The target is a MerR family transcriptional regulator from the Terrabacteria group, and the sequence used may be just one domain of it. The site combined its N-terminal stretch, an arginine-rich helical patch, and a glutamate-rich helix running into the C-terminal tail.

Target sequence: MGLFNKGEDVPRYVISVAARLVGTTPHKLRAYERAGLISPARTEGNIRLYSDRDIQRLRRINALTQRGVNLAGVKLILEMEEKRGGR

The starting binder was a nanobody (VHH): QVQLVESGGGLVQAGGSLRLSCAASGITLRFHTLAWYRQDPGKQRALVARIDSGGSTEYDDSVKGRFTISRDNAKNTVHLQMNSLKPEDTAVYYCNAEGQWTGRQYWGQGTQVTVSS

Predicted complex (target, then binder):
């Protein structure tokens, strides 16, 4: 197995810190995970750890929900953005 | 259907250059983190080079200064310029795209690079 250097993917933030960085609550972050919008790493003690890339994704999710989009709609919008150039 | 198609592999003498290309259909690479991986026989795929949606790059230490990853969002392609090739660079190279928002990954079928001494 080769060395893997992914600074933005390194798990760093516990849920309380991640919520503060995103501008939301831990409750909402858990709801986003239950909806399949985010999948943070877990320690052996089952503690969620969010990476910088996770924070970027969460900020986008949170912004859409603040505009009144429900979580199913958020998922669809993000999927459509990634596929917009393919038909 | 999403498809990643690599091209540009082949046989080259040590010290030579190759340019790998990967063209995508069914997804917009602008919203993906793009990478090239290599696979040696009997081993797992290893990251060679990576470029995020903002253009920030990351390289394996063995290729720094010799390989350059680039993206062309308008043409929906990613490239790997491979200079000063060594026999050790011989491998199958795979294009990878990971959705910026969803994290979904897509892989090409791979292209063989063979560097003769």
């Amino acid at each position: 197995m080769g060395l893997f250097n992914k600074g933005e993917d390194v798990p760093r933030y516990v849920i309380s810190v991640a919520a503060r960085l995103v501008g939301t609550t831990p409750h909402k972050l858990r709801a986003y995970e239950r909806a399949g919008l985010i999948s943070p790493a877990r320690t052996e003690g089952n503690i969620r750890l969010y990476s910088d890339r996770d924070i970027q994704r969460l900020r986008r999710i949170n912004a859409l929900t603040q505009r009144g989009v429900n979580l199913a709609g958020v998922k669809l919008i993000l999927e459509m953005e990634e596929k917009r150039g393919g038909r | 259907q999403v498809q990643l198609v690599e091209s540009g592999g082949g046989l080259v003498q040590a010290g030579g250059s190759l340019r790998l290309s990967c063209a995508a259909s069914g997804i917009t690479l602008r919203f993906h983190t793009l990478a090239w991986y290599r696979q040696d026989p009997g081993k797992q795929r290893a990251l060679v080079a990576r470029i995020d949606s903002g253009g920030s790059t990351e390289y394996d230490d063995s290729v720094k200064g010799r390989f350059t990853i680039s993206r062309d969002n308008a043409k929906n392609t990613v490239h790997l310029q491979m200079n000063s090739l060594k026999p050790e660079d011989t491998a199958v190279y795979y294009c990878n795209a990971e959705g910026q928002w969803t994290g979904r990954q897509y892989w090409g079928q791979g292209t063989q690079v063979t560097v003769s001494s």

All structures and binding effects described here were computed, and none was measured. Numbering is sequential along each chain and follows no antibody scheme. Each step made one or more swaps in the baseline, meaning the best design up to that point, and was compared with it.

## Step 1: Ile27Arg

Ile27Arg, in CDR1, was predicted to weaken binding greatly. The isoleucine had only grazed target Glu82 and Lys83, yet with arginine the nanobody could not be placed reliably on the target. Such light contacts do not explain so large a loss, though the isoleucine may have helped shape its own loop.

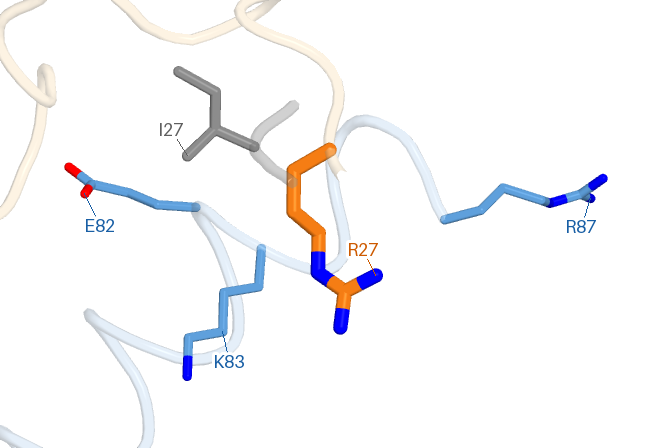
Ile27Arg near target Glu82, Lys83 and Arg87, with the old side chain in gray, the new one in orange and target residues in blue. These views use one predicted model apiece and draw its polar contacts as dashes; the discussion ignores those that don't recur across predictions.

## Step 2: Trp101Met

The CDR3 swap Trp101Met came out far behind in the prediction. The tryptophan had rested against target Arg57, Arg60, Leu78 and Glu82, with a hydrogen bond to Glu81 and a backbone hydrogen bond to Glu82. Methionine gave no trustworthy complex, probably because a slim, flexible side chain replaces neither the broad indole ring nor its NH donor.

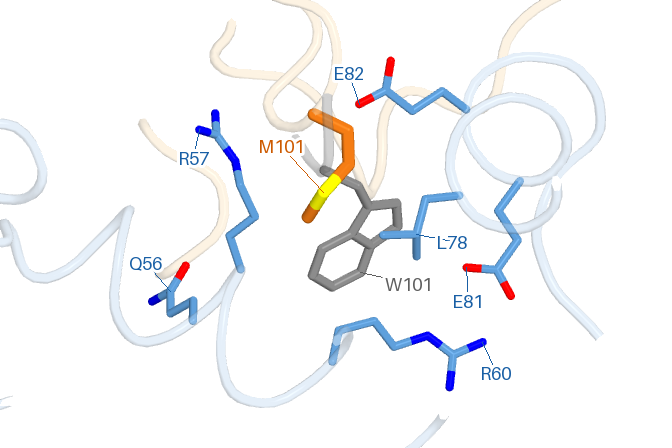
Trp101Met among target Arg57, Arg60, Leu78, Glu81 and Glu82.

## Step 3: Gln100Tyr

With Gln100Tyr in CDR3, predicted binding was essentially unchanged, so the baseline stayed. Tyrosine kept the backbone hydrogen bonds to target Arg57 and Glu82 and added packing against Arg53. This position seemed to work mainly through its main chain, which either residue could supply.

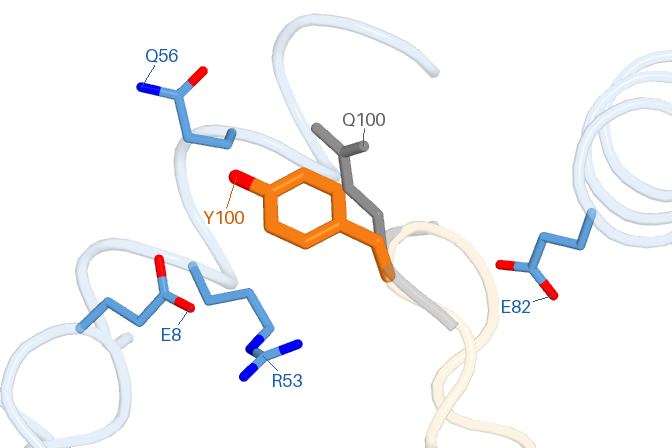
Gln100Tyr with target Glu8, Arg53, Gln56 and Glu82.

## Step 4: Ile27Gly + Asp52Leu + Trp101Pro

Ile27Gly + Asp52Leu + Trp101Pro, one swap in each CDR, sharply reduced predicted binding. No dependable pose emerged to compare with the old contacts, which included binder Asp52 near target Glu8. Losing the tryptophan was a likely cause given step 2, and proline also restricts the backbone, but the three effects could not be separated.

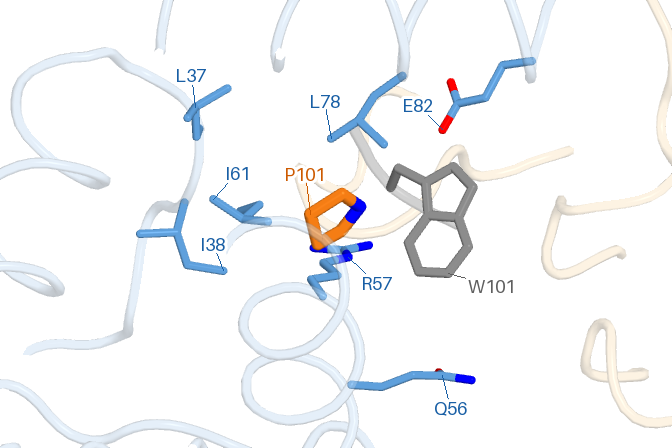
Trp101Pro, with the variant laid onto the earlier design's pose, near target Arg57, Leu78 and Glu82.

## Step 5: Thr33Gln

Thr33Gln in CDR1 was predicted to be harmless but no improvement, and was not kept. The threonine's hydrogen bond to target Arg53 gave way to packing against the same residue. Binder Glu98 gained a salt bridge to that arginine, while binder Glu58 lost contact with target Asn5. These changes may have roughly cancelled.

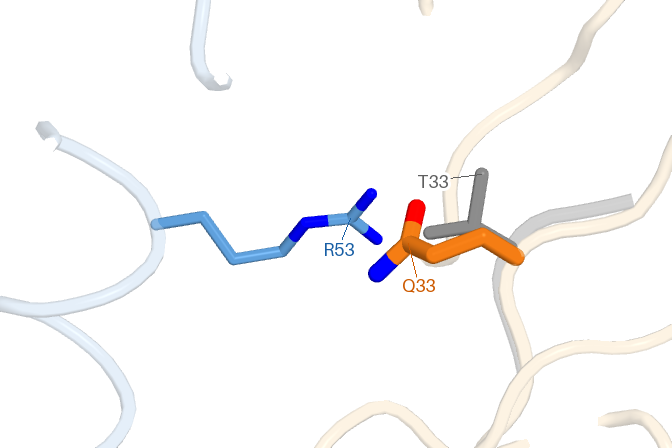
Thr33Gln beside target Arg53.

## Step 6: Thr28Ala

Thr28Ala, also in CDR1, came out about level in the prediction, leaving the baseline as it was. Alanine preserved the main-chain hydrogen bond with target Glu82 but gave up the hydrogen bond and packing with Gly85. The threonine's hold on the tail apparently added little overall.

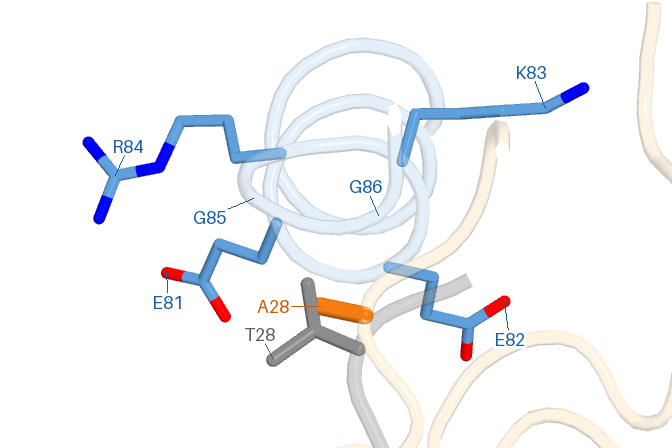
Thr28Ala alongside the target stretch from Glu81 to Gly86.

## Step 7: Phe31Gln + Asp52Asn + Thr102Ile

Phe31Gln + Asp52Asn + Thr102Ile, spread over the three CDRs, was predicted to strengthen binding and became the baseline. Binder Phe31 had lain against target Glu81 and Glu82, whereas glutamine lay against Gly85. Asp52Asn removed a negative charge near target Glu8, leaving only a faint contact. Thr102Ile traded a hydrogen bond and packing with target Glu82 for packing against Leu78 and Glu79, while keeping its backbone bond to Glu82.

Nearby, binder Gly103 and Arg104 gained backbone hydrogen bonds to target Glu82, and binder His32 lost contact with it. Binder Thr28 moved its main-chain bond to target Lys83 and lost its hydrogen bond to Gly85. Less repulsion and better hydrophobic contact were both plausible causes, but no swap was tested alone.

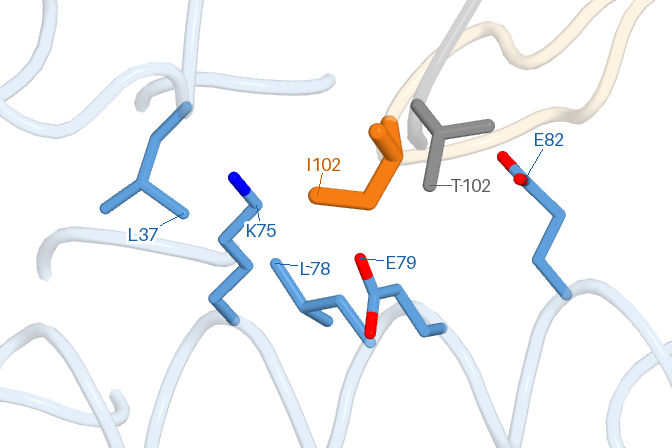
Thr102Ile with target Lys75, Leu78, Glu79 and Glu82.

## Step 8: Gly103Asp

Predicted binding fell steeply with Gly103Asp in CDR3. The glycine's backbone had been hydrogen bonded to target Glu82, and the variant had no reliable pose. Aspartate probably brought a negative charge too close to that glutamate, or the loop needed the conformational freedom of glycine.

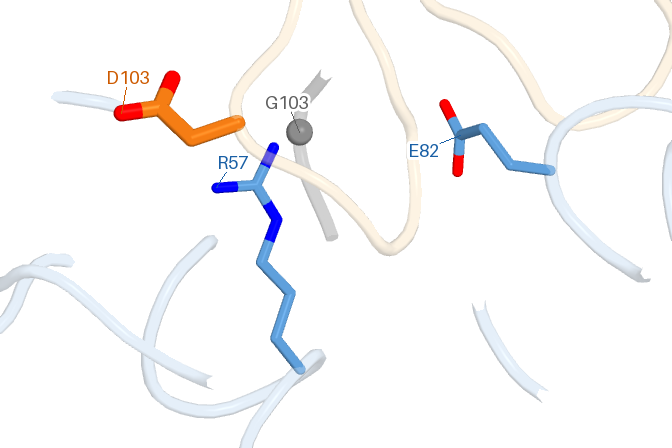
Gly103Asp near target Arg57 and Glu82.

## Step 9: Thr28Ser

Thr28Ser came out ahead in the prediction and was carried forward. Serine kept this CDR1 position's main-chain bond with target Lys83 and leaned on Arg84 in place of Gly85. Binder Trp101 gained packing against target Glu81, although binder Arg104 lost its backbone bond to target Glu82.

Dropping the methyl group may have let the loop settle differently. Small size alone was a doubtful explanation, since alanine had made no difference, albeit on an earlier baseline.

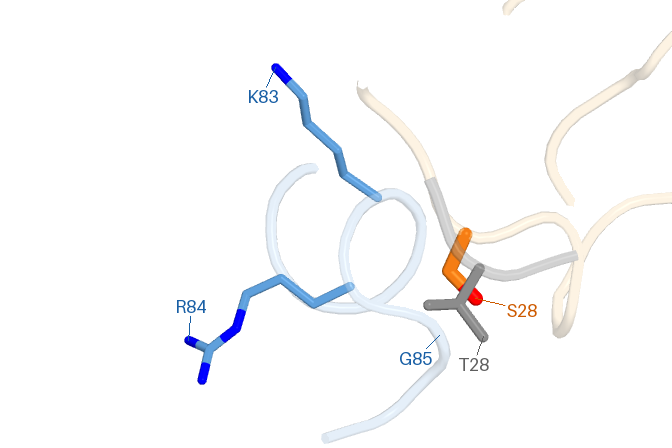
Thr28Ser next to target Lys83, Arg84 and Gly85.

## Step 10: Gly103Asp

Gly103Asp, tried on the new baseline, was again predicted to be very harmful. This time the glycine had only brushed target Arg57 and Glu82, but the variant still could not be placed with confidence. That pointed toward charge or loop geometry more than the loss of a particular bond.

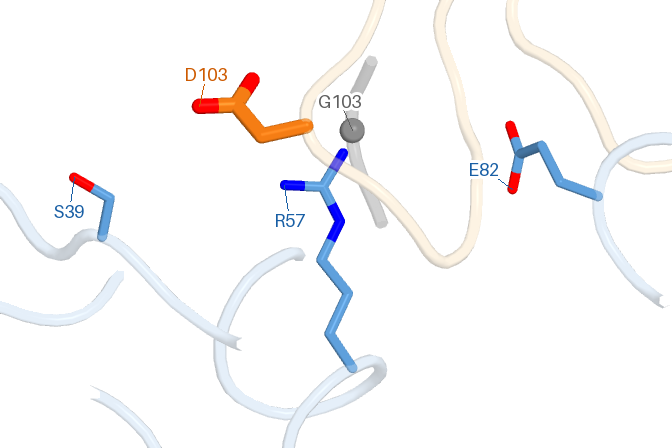
Gly103Asp with target Ser39, Arg57 and Glu82.

## Step 11: Arg50Pro

Arg50Pro in CDR2 improved predicted binding and joined the baseline. The arginine had formed a salt bridge with target Asp9 but also sat near the positive Arg53. Proline instead nestled against target Phe4 and Lys6. Binder Thr33 gained packing with target Lys6 and a hydrogen bond to Glu8, and binder Leu47 reached target Asn5. Farther away, binder Arg104 lost a salt bridge to target Glu79.

A compact, uncharged ring probably let the target's N-terminal stretch lie closer, which seemed to outweigh the lost charge pairs.

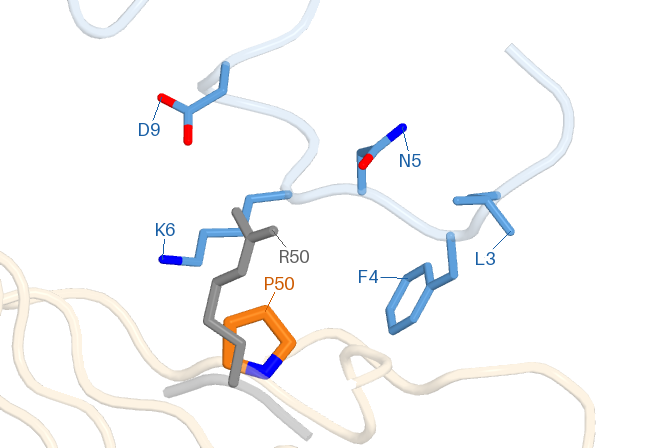
Arg50Pro beside target Phe4, Asn5, Lys6 and Asp9.

## Step 12: Gly99Asn

In CDR3, Gly99Asn was predicted to weaken binding severely. The glycine's backbone bond to target Arg57 was replaced by a hydrogen bond to Glu82. CDR1 contacts shifted too, with binder Ser28 losing its bond to target Lys83 and its packing against Arg84. Making room for a side chain may have disturbed both loops, and a restored salt bridge from binder Arg104 to target Glu79 did not compensate.

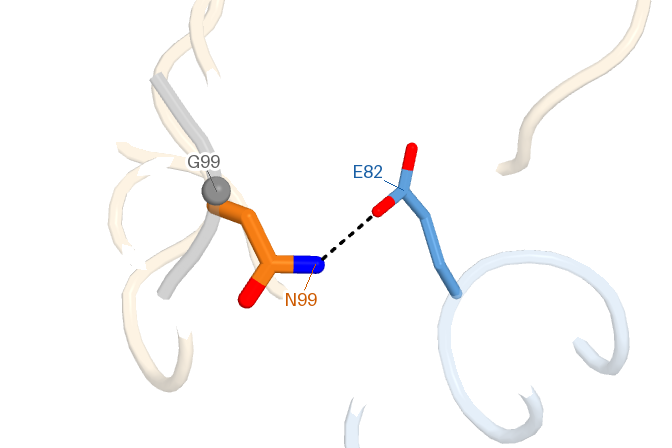
Gly99Asn next to target Glu82.

## Step 13: Ser28Asp + Gln31Val + Glu58Ala

Ser28Asp + Gln31Val + Glu58Ala finished far behind in the prediction. In CDR1, aspartate added a salt bridge to target Arg87 and valine added packing against Glu82. In CDR2, however, alanine gave up the glutamate's hydrogen bond to the backbone of target Gly7 and most of its contact with Phe4. Binder Ile27, Glu98 and Gln100 also lost contacts with target Lys83, Arg53 and Gln56, respectively. The losses presumably dominated, but no single swap could be blamed.

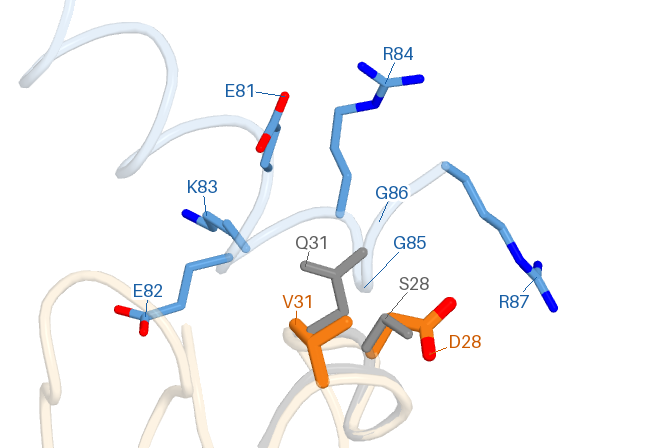
Ser28Asp and Gln31Val along the target stretch from Glu81 to Arg87.

## Step 14: Thr57Ala

Thr57Ala left predicted binding about the same and was not adopted. Neither residue made a persistent contact with the target from this CDR2 position, so there was probably little to gain or lose.

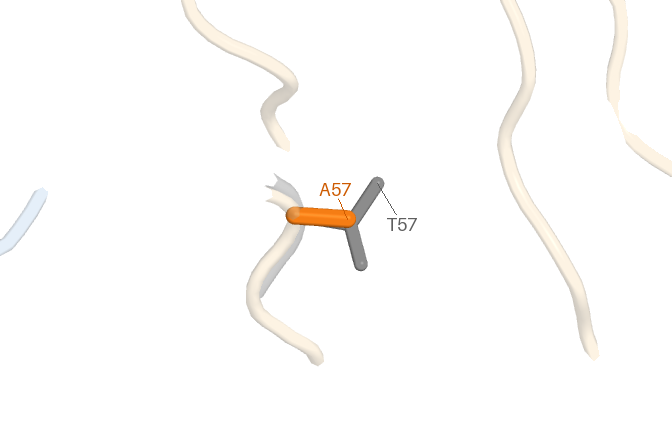
Thr57Ala, with no target residue close enough to be drawn.

## Step 15: Gln31Leu

The CDR1 swap Gln31Leu was predicted to be helpful and became the baseline. Glutamine had packed only against target Gly85, while leucine also reached Glu81 and Glu82, as the original phenylalanine had. Binder Arg30 gained a hydrogen bond to the backbone of target Gly85. Binder Gln100 lost its bond to target Gln56, and binder Trp101 its packing with target Glu82.

Glutamate has nonpolar methylene groups beneath its charge, which may be why a hydrophobic side chain suited this acidic patch.

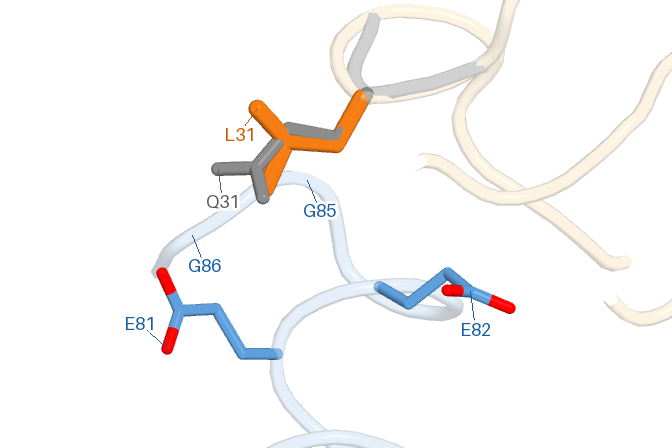
Gln31Leu with target Glu81, Glu82, Gly85 and Gly86.

## Step 16: Tyr59Lys

Predicted binding was greatly reduced by Tyr59Lys in CDR2. The tyrosine had just skimmed target Phe4, and lysine made no lasting contact. Target Lys6 lost packing with binder Leu47 and gained it with binder Glu58. These small shifts did not account for the size of the drop.

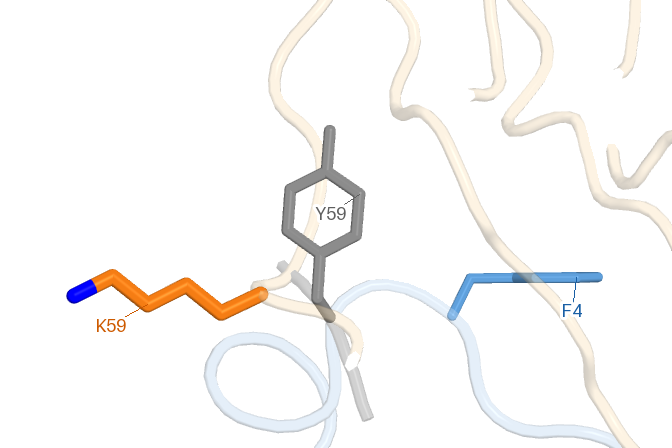
Tyr59Lys near target Phe4.

## Step 17: Leu31Ile

Leu31Ile came out behind in the prediction. Isoleucine kept contact with target Glu82 and Gly85 and added Gly86, but no longer reached Glu81. Binder Ser28 also lost its packing against target Arg84, though binder Ile102 and Arg104 gained contacts with target Glu82. Since the two side chains are isomers, shape was the likely difference: isoleucine branches closer to the backbone.

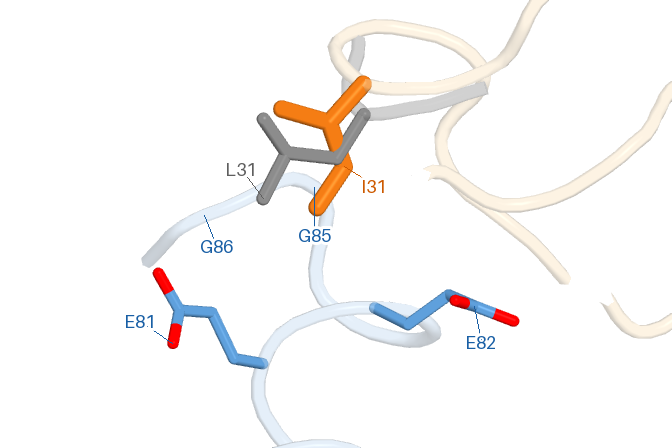
Leu31Ile among target Glu81, Glu82, Gly85 and Gly86.

## Step 18: Tyr59Gly + Gly99Lys + Trp101Asn

Tyr59Gly + Gly99Lys + Trp101Asn was predicted to be very harmful. No reliable complex was obtained, whereas the baseline had binder Gly99 bonded to target Arg57 and binder Trp101 spanning the basic and acidic patches. Each of these CDR2 and CDR3 positions had already fared badly with a different single swap, so any of them could have contributed.

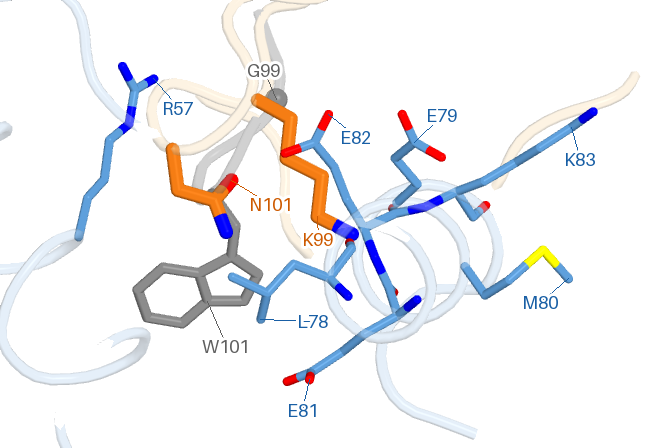
Trp101Asn and Gly99Lys, with the variant laid onto the earlier design's pose, near target Arg57, Leu78, Glu81 and Glu82.

## What the predictions favored

The best design was the one from step 15, which came out far ahead of the start in the prediction and had a confidently modelled interface. It carried Thr28Ser + Phe31Leu + Arg50Pro + Asp52Asn + Thr102Ile.

Final sequence: QVQLVESGGGLVQAGGSLRLSCAASGISLRLHTLAWYRQDPGKQRALVAPINSGGSTEYDDSVKGRFTISRDNAKNTVHLQMNSLKPEDTAVYYCNAEGQWIGRQYWGQGTQVTVSS

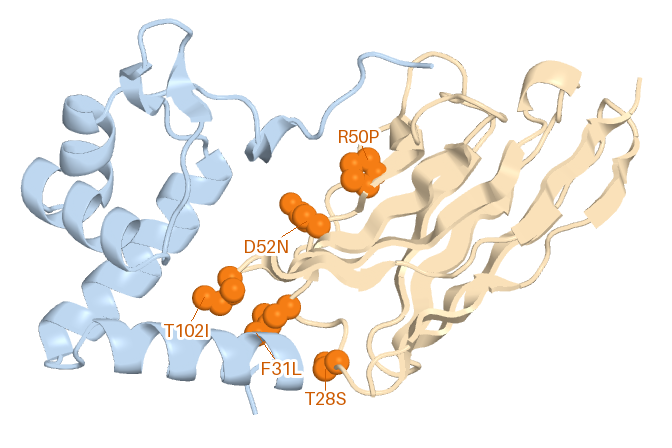
The whole final complex, with the target in pale blue, the binder in pale orange and side chains that differ from the start as orange spheres.

The modelled interface centered on CDR3, where the backbone of binder residues 99 to 103 bonded to target Arg57 and Glu82, and binder Glu98 paired with target Lys6 and Arg57. The predictions favored tryptophan at binder position 101 and glycine at 99 and 103. Binder Ile102 offered a hydrophobic partner for target Leu78, though its benefit was seen only in a combination.

Against the target's C-terminal end, they favored a small serine at binder position 28, a leucine at 31 able to reach target Glu81, and keeping binder Ile27. Against the N-terminal stretch, they favored a compact proline at binder position 50 and possibly a neutral residue at 52, with binder Leu47 and Glu58 lying against target Phe4 and binder Tyr59 left in place.

The predictions argued against replacing the binder's Trp101, adding a side chain at its position 99, or placing a negative charge at 103 or a positive one at 27 or 59. Overall, they favored close packing and intact backbone hydrogen bonds over extra salt bridges.